# Fitting a nanobody to a STAS/SEC14 domain protein

The surface this nanobody covered was built mainly from the strands at its target's N-terminus, with loops and helices around the rim. It offered a hydrophobic patch bordered by acidic side chains. The target was a STAS/SEC14 domain-containing protein from Paenibacillaceae.

Target sequence: MLYFESKHGVVSWDENLQSVLVEWKGFAYGEEFKSILLQGAELLKQMGGSRVLMDTRQGSAIKAEDKTWIGEFFVRRAYESGLRRLAMLEPASMVAKLSVTRTVSGLGSLPYLQENFTDWDEAVEWLSVTPKPALAIS

Starting nanobody: QVQLVESGGGLVQAGGSLRLSCAASGFTSGHTTIAWFRRAPGKEREFVAAINLNSGNTFYTDSVKGRFTISRDHAKNTVSLQMNSLRPEDTAVYYCATKKPRDIEAYWGQGTRVTVSA

This is the structural model for those sequences.
């Protein structure tokens, strides 16, 4: 179910996976970057879901200001929207992969489970596991 | 290829009704969902409603719940949007769209204009 499309991102609901799918294409930053992620969290909340597949294979690097915004705002917003399990398909580009890897490692302890994958089927298999309650993070 | 053609737009007074149609062709396996979007003057496209063509499941944005109904006609291979209790803020170009789950490419119709006068 297509929910949102911008120049550099697409947000949809996958009924088979019971998950929000966020697909990145090219370099998103600033208002567009925030809009893509916030639309994903809003769709997750409206569907009563807990799972996101973050497909960054065609995506680019993350701008420094956007990395800060993820850590200071989006992680909490995503958890409050119901997120418990996030599978990330890593970028194909080495530069983008390093940027995404550094962003994720820089977030520290997360209130939800997150894993990185290069293979779609492995990501989907991991994502389909019945969620366990996340440990409380003060 | 996938082709989507909207029809049924027009001018209507506030409180009135319109029925939009989306004629779909060229679908492959995986094109299981049709969504309606709208673009108001000076604004971004926004999601309105969607239907899964296999399950019949529907979804609506909050601002149209209870006023709009999305449905399908299997015989005509069309999806319709019944719009009741129309308001001036519903004025927009309305588009139908579809996307396969694993394909980032989405397909859009040309749009049909809906104008709701006060």
């Amino acid at each position: 179910m297509l929910y949102f499309e911008s120049k550099h991102g697409v947000v949809s609901w996958d009924e088979n996976l019971q998950s929000v799918l966020v697909e990145w294409k090219g370099f998103a930053y600033g208002e567009e970057f925030k809009s893509i992620l916030l639309q994903g969290a809003e769709l997750l909340k409206q569907m009563g879901g807990s799972r996101v597949l973050m497909d960054t294979r065609q995506g680019s690097a993350i701008k420094a200001e956007d990395k800060t915004w993820i850590g200071e705002f989006f992680v909490r917003r995503a958890y409050e929207s119901g997120l418990r399990r996030l599978a990330m398909l890593e970028p194909a580009s080495m530069v983008a992969k390093l940027s995404v890897t550094r962003t994720v490692s820089g977030l520290g302890s997360l209130p939800y489970l997150q894993e990185n994958f290069t293979d779609w089927d492995e990501a989907v298999e991991w994502l389909s596991v019945t969620p366990k309650p996340a440990l409380a993070i003060s | 290829q996938v082709q989507l053609v909207e029809s049924g737009g027009g001018l209507v007074q506030a409180g009135g009704s319109l029925r939009l149609s989306c004629a779909a062709s060229g679908f492959t396996s995986g094109h299981t969902t049709i969504a309606w979007f709208r673009r108001a003057p000076g604004k971004e496209r926004e999601f309105v409603a969607a239907i899964n063509l296999n399950s019949g499941n529907t979804f609506y944005t909050d601002s149209v719940k209870g006023r709009f109904t999305i449905s399908r006609d299997h015989a005509k291979n069309t999806v319709s949007l019944q719009m009741n209790s129309l308001r001036p803020e519903d004025t927009a170009v309305y588009y139908c769209a579809t996307k396969k789950p694993r394909d980032i490419e989405a397909y859009w119709g040309q749009g049909t204009r809906v104008t709701v006068s006060a």

Every structure and every effect of a mutation described here was computed, not measured. Residues are numbered sequentially along each chain, not by an antibody scheme.

At the start, the nanobody's framework aromatics Phe37, Phe47 and Trp108 covered the target's Met1, Leu2 and Tyr3. CDR2 hydrogen-bonded to target Glu15, while CDR3 reached target Val10, Glu23, Lys25 and Trp120. Each mutant was made from, and compared with, the best design so far, called the incumbent.

## 1. A50R+S55D+I104T

In mutant A50R+S55D+I104T, predicted binding was greatly diminished. The binder's Ala50 had rested against target Met1, Ser55 had grazed target Glu15, and Ile104 had lain across target Val10, Glu23 and Lys25. The mutant could not be placed reliably. Crowding at Met1, repulsion from Glu15 and a more polar CDR3 were all plausible causes, but could not be separated.

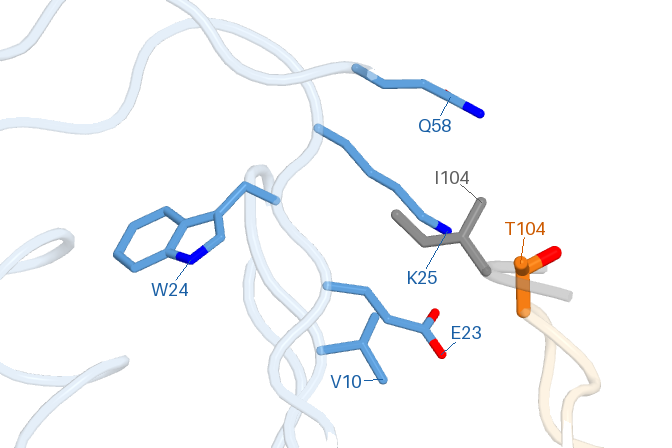
I104T, with the old side chain in gray, the new one in orange, and target Val10, Glu23, Trp24, Lys25 and Gln58 in blue. Each close-up shows one of several predicted models, with close polar atoms joined by dashes; a bond that most other predictions lack is treated as absent in the text.

## 2. N52F

For N52F, the predicted call was much weaker binding. In CDR2, Asn52 had both touched and hydrogen-bonded to target Glu15. Phenylalanine has no donor to offer a carboxylate and takes up more room, which probably explained why no convincing complex emerged.

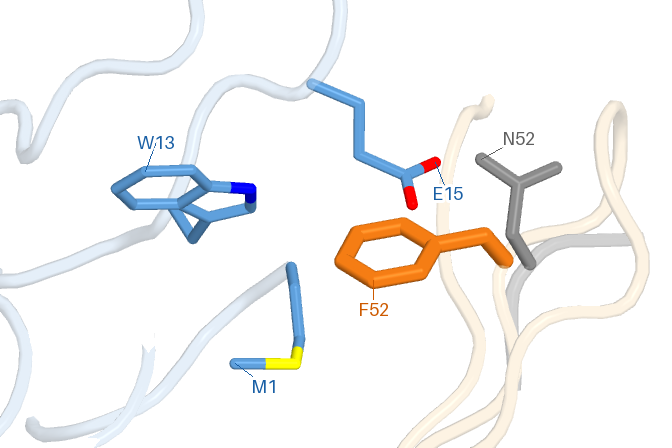
N52F laid onto the incumbent's pose, beside target Met1, Trp13 and Glu15.

## 3. T33W+K99H+I104V

When T33W+K99H+I104V was introduced into the incumbent, modelled binding declined. In CDR3, His99 made a hydrogen bond to target Glu23 where lysine had made a salt bridge. Val104 gained a backbone hydrogen bond to target Lys25 but let go of Val10 and Glu23.

In CDR1, Trp33 stayed on target Met1 and also reached Glu15, which lost its packing with the binder's Asn52. The binder's Ala106 added a backbone hydrogen bond to target Glu5. The looser hold around Glu23 may have outweighed the gains.

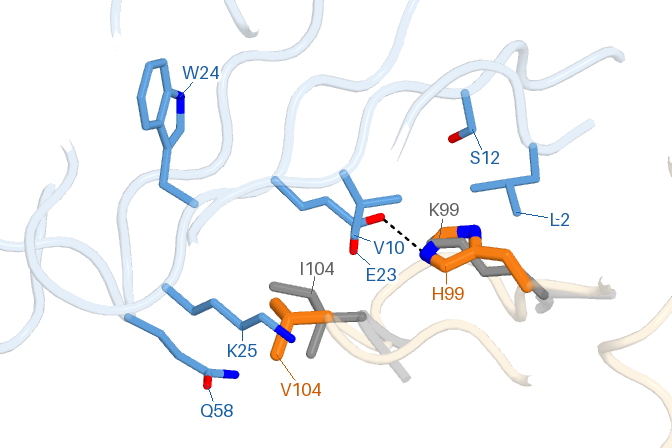
I104V and K99H among target Leu2, Val10, Glu23 and Lys25.

## 4. N52K+K99F+R102K

With N52K+K99F+R102K, expected binding moved steeply downward, and no dependable pose remained. Three interactions had been put at risk together: Asn52's hydrogen bond to target Glu15, Lys99's salt bridge to target Glu23, and Arg102's contact with target Trp120. Phenylalanine could not have replaced the salt bridge, though any of the three mutations might have contributed.

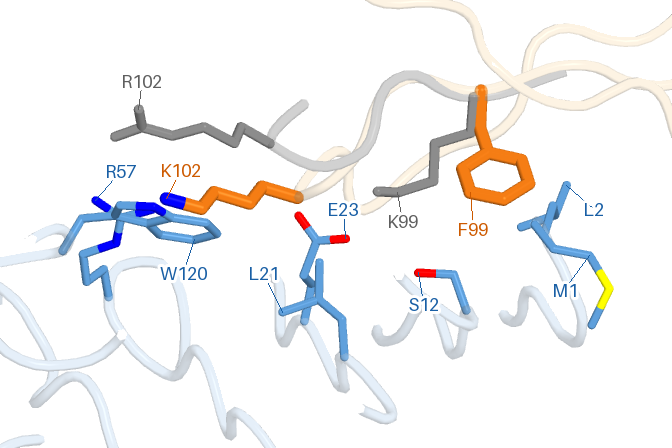
K99F and R102K laid onto the incumbent's pose, near target Leu2, Glu23, Arg57 and Trp120.

## 5. A35F

The computed interface for A35F was likely far worse than the incumbent's. Ala35, at the end of CDR1, had only brushed target Leu2. Such a light contact can look like room to grow, but the mutant had no credible docked position, suggesting that the space was too small for a ring.

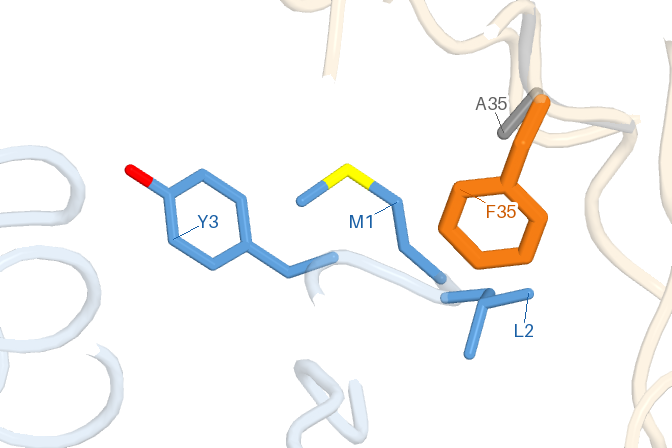
A35F laid onto the incumbent's pose, with target Met1, Leu2 and Tyr3.

## 6. I104R

Mutant I104R showed diminished predicted binding. The CDR3 isoleucine had packed against target Val10, Glu23 and Lys25. Arginine instead touched target Gln58 and formed a salt bridge with target Asp55, which brought it close to the like charge of target Arg57. The new ion pair apparently did not pay for that repulsion and the abandoned packing.

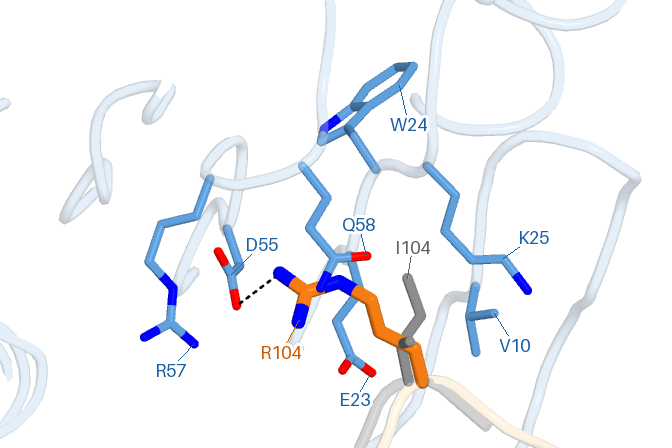
I104R with target Val10, Glu23, Lys25, Asp55, Arg57 and Gln58.

## 7. A106V

The prediction for A106V was enhanced binding, and it became the incumbent. Ala106 in CDR3 had scarcely reached target Leu2 and Glu5, whereas valine settled against both and against Val10. The binder's Lys99 lost its own contact with Leu2. Two extra methyl groups seemed to fill a small, largely hydrophobic gap on the target's strands.

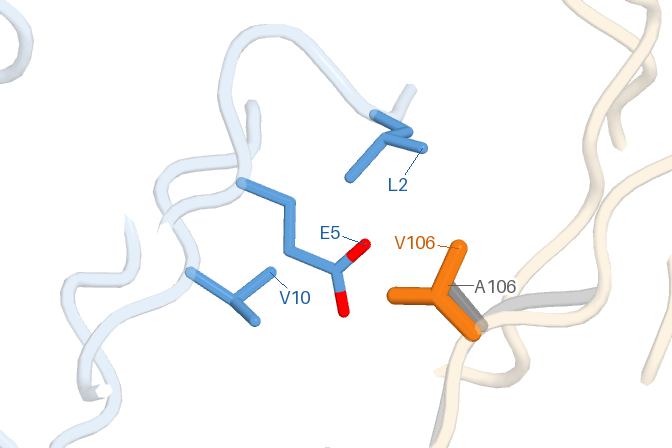
A106V beside target Leu2, Glu5 and Val10.

## 8. R102K

Once R102K was introduced, predicted binding declined. Arginine and lysine both lay against target Trp120 from this CDR3 position, so the contacts did not explain the difference. Arginine's flat guanidinium group may simply have suited the indole ring and its surroundings better.

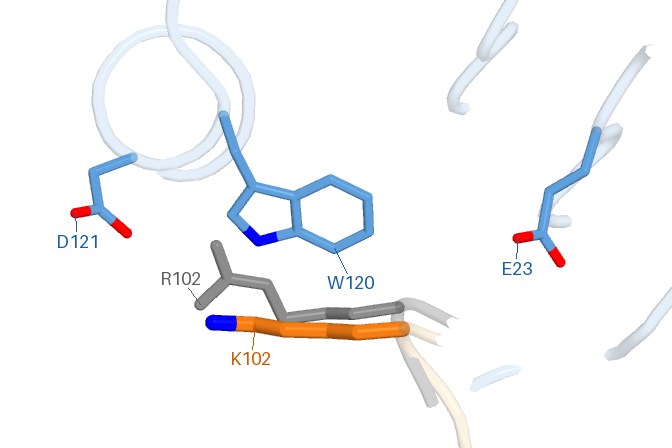
R102K near target Glu23, Trp120 and Asp121.

## 9. F59Y+V106Y

For F59Y+V106Y, the direction of modelled binding was sharply downward, with no trustworthy pose. Phe59 in CDR2 had contacted target Met1, Glu15 and Met47, and Val106 had fitted against target Leu2, Glu5 and Val10. Tyrosine may have overfilled the valine's space, although the added hydroxyl at position 59 could also have been responsible.

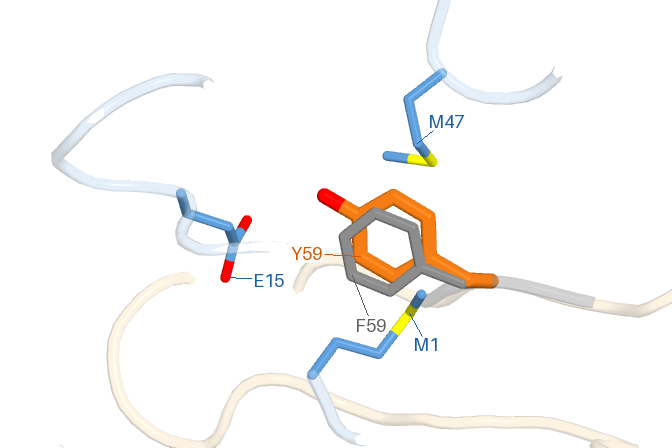
F59Y laid onto the incumbent's pose, with target Met1, Glu15 and Met47.

## 10. R102V

R102V gave a predicted interface that was likely much poorer than the incumbent's. Arg102 had leaned on target Trp120, and with valine the nanobody found no clear position. Lysine had cost less, which suggested that length, positive charge or both mattered here, with arginine the best fit of the three.

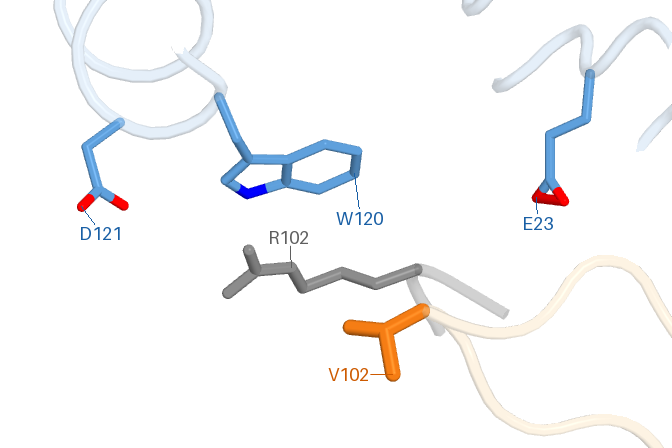
R102V with target Glu23, Trp120 and Asp121.

## 11. T33S+K100E

In mutant T33S+K100E, predicted binding was enhanced, and both mutations joined A106V in the incumbent. Thr33 in CDR1 had packed against target Met1, while the smaller serine hydrogen-bonded to that residue's backbone. The binder's Ser55 also gained a hydrogen bond to target Glu15. Position 100 in CDR3 made no consistent target contact before or after, so serine offered the more visible explanation, but an indirect effect of the charge reversal remained possible.

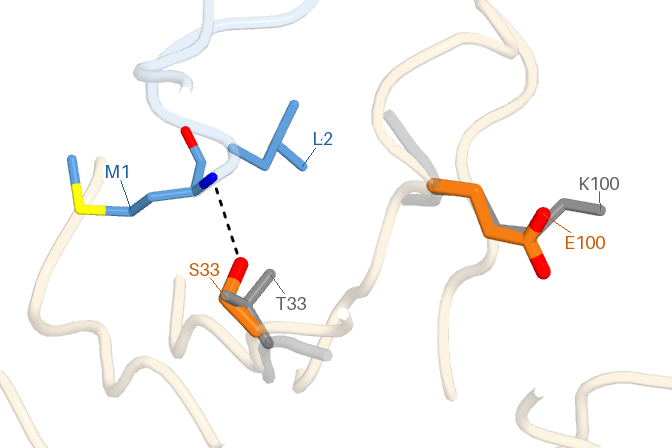
T33S and K100E, shown with target Met1 and Leu2.

## 12. N57F+V106K

The computed call on N57F+V106K was greatly reduced binding. Asn57 in CDR2 had touched and hydrogen-bonded to target Glu15, a bond that phenylalanine could not make. Lysine at position 106 might have paired with target Glu5, but it also brought a long, charged side chain toward target Leu2 and Val10. Without a reliable pose, neither explanation could be checked.

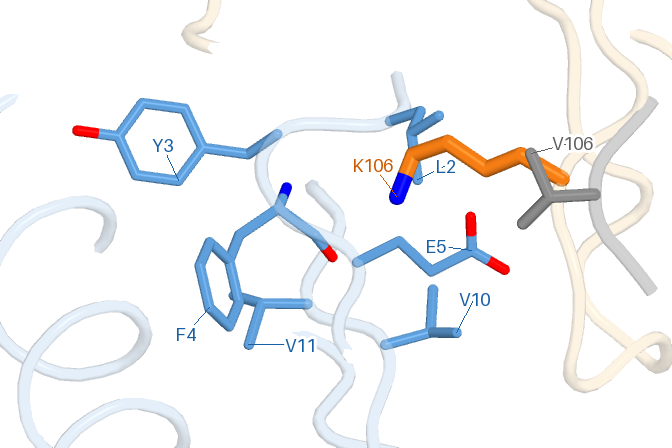
V106K laid onto the incumbent's pose, near target Leu2, Glu5 and Val10.

## 13. S33L+S55D

When S33L+S55D entered the incumbent, expected binding fell steeply and the placement became uncertain. The two serines had hydrogen-bonded to the target, Ser33 to the backbone of Met1 and Ser55 to Glu15. Leucine had no hydroxyl, and aspartate would have faced another negative charge. Both mutants containing S55D had fared badly, though neither tested it alone.

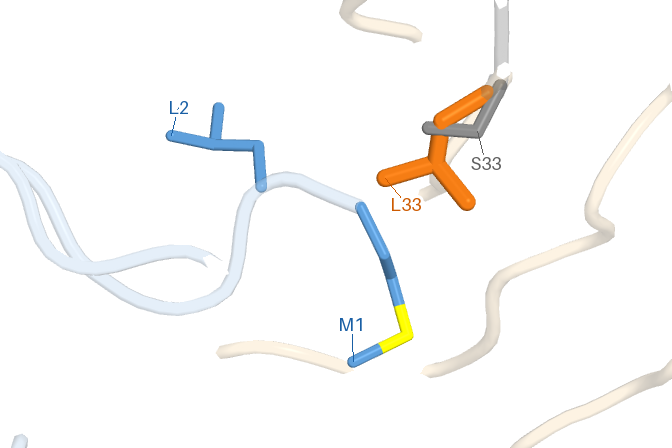
S33L laid onto the incumbent's pose, beside target Met1 and Leu2.

## 14. S29P+D103S+I104P

With S29P+D103S+I104P, predicted binding moved upward, and all three mutations were carried forward. In CDR3, Asp103 had hardly met target Glu23, whereas Ser103 made a backbone hydrogen bond to it. Pro104 kept isoleucine's contacts with target Val10, Glu23 and Lys25, exchanged Trp24 for Gln58, and added a backbone hydrogen bond to Lys25.

Nearby, the binder's Lys99 reached target Ser12 and Arg102 made a backbone hydrogen bond to target Arg57, while in CDR2 Phe59 lost target Gln46. Position 29 in CDR1 had no lasting contact in either form. Removing an acid near Glu23 and stiffening the loop may both have helped, but no single mutation could be credited.

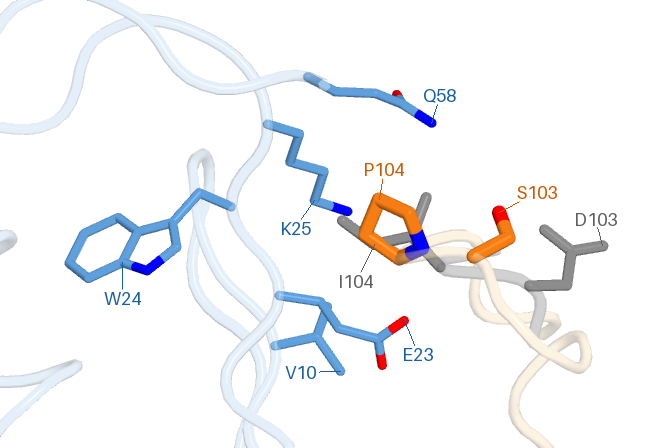
I104P and D103S with target Val10, Glu23, Trp24, Lys25 and Gln58.

## 15. S103D+P104L+V106W

The modelled interface for S103D+P104L+V106W was likely far worse than the incumbent's, and no well-defined complex formed. The mutations restored the acid near target Glu23 and removed the proline whose backbone had bonded to target Lys25. They also put tryptophan where valine had sufficed against target Leu2, Glu5 and Val10. Charge, loop shape and bulk could each have played a part.

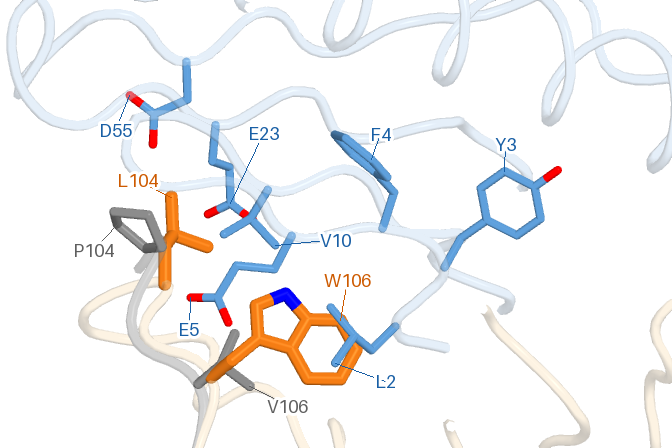
P104L and V106W laid onto the incumbent's pose, near target Leu2, Glu5, Val10 and Glu23.

## 16. A50L+K99H+P104Q

Mutant A50L+K99H+P104Q had severely diminished predicted binding and no settled pose. Leucine added bulk where Ala50 had met target Met1. Histidine, usually neutral, was a doubtful substitute in Lys99's salt bridge to target Glu23. Flexible, polar glutamine probably could not reproduce Pro104's compact fit against target Val10, Glu23, Lys25 and Gln58. Their separate costs were unknown.

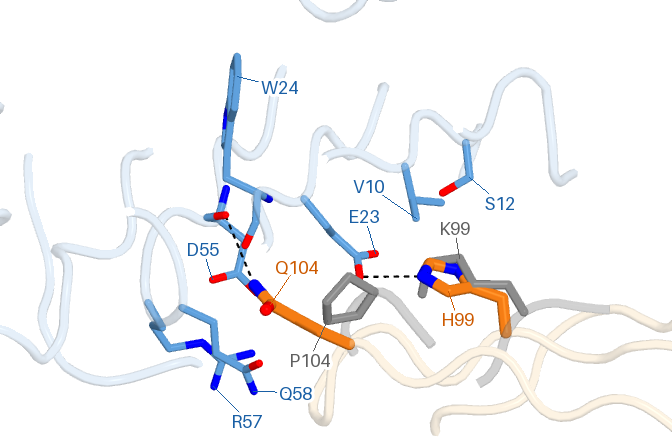
P104Q and K99H among target Val10, Ser12, Glu23 and Gln58.

## 17. K99Y+V106W

For K99Y+V106W, the predicted call was a large loss of binding. Lys99 had touched target Val10 and Ser12 while pairing with Glu23, and Val106 had also contacted Val10. Two large aromatics would have removed the ion pair and perhaps crowded that shared surface, though the mutant could not be placed well enough to tell.

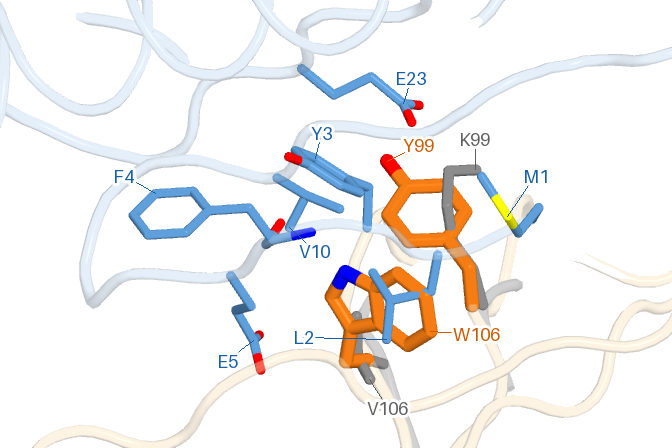
K99Y and V106W laid onto the incumbent's pose, with target Leu2, Glu5, Val10 and Glu23.

## What this target wants from a binder

The best design carried S29P+T33S+K100E+D103S+I104P+A106V. It was predicted to bind far better than the starting nanobody, with a confidently modelled interface.

Final sequence: QVQLVESGGGLVQAGGSLRLSCAASGFTPGHTSIAWFRRAPGKEREFVAAINLNSGNTFYTDSVKGRFTISRDHAKNTVSLQMNSLRPEDTAVYYCATKEPRSPEVYWGQGTRVTVSA

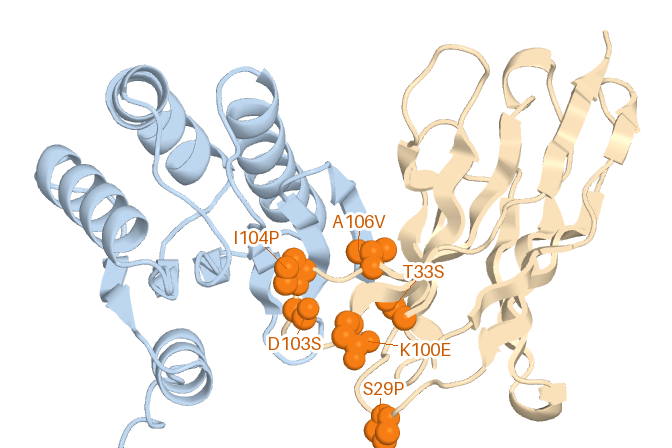
The final complex, with the target in pale blue, the binder in pale orange, and side chains that differ from the start as orange spheres.

The predictions favored an aromatic cover over the target's Met1, Leu2 and Tyr3, supplied by the binder's Phe37, Phe47, Phe59 and Trp108, although the three framework rings were never varied. Around them, small binder residues did best: serine at 33, alanine at 35 and 50, and valine at 106. Target Glu15 was best served by neutral hydrogen-bond donors, the binder's Asn52, Ser55 and Asn57.

In CDR3, the predictions favored Lys99 for its salt bridge to target Glu23, and Arg102, which lay on target Trp120 and in the final model also paired with target Asp121. Ser103 and Pro104, adopted together, offered backbone hydrogen bonds and compact packing along target Glu23 and Lys25.

The clearest things to avoid, each tested alone, were phenylalanine at binder position 35 or 52, lysine or valine at 102, and arginine at 104. Combined mutations also argued, less directly, against an acid at 55, the loss of Lys99, and large side chains at 33, 50 or 106. Overall, the predictions favored a close fit from modest side chains, with the target's glutamates keeping their polar partners.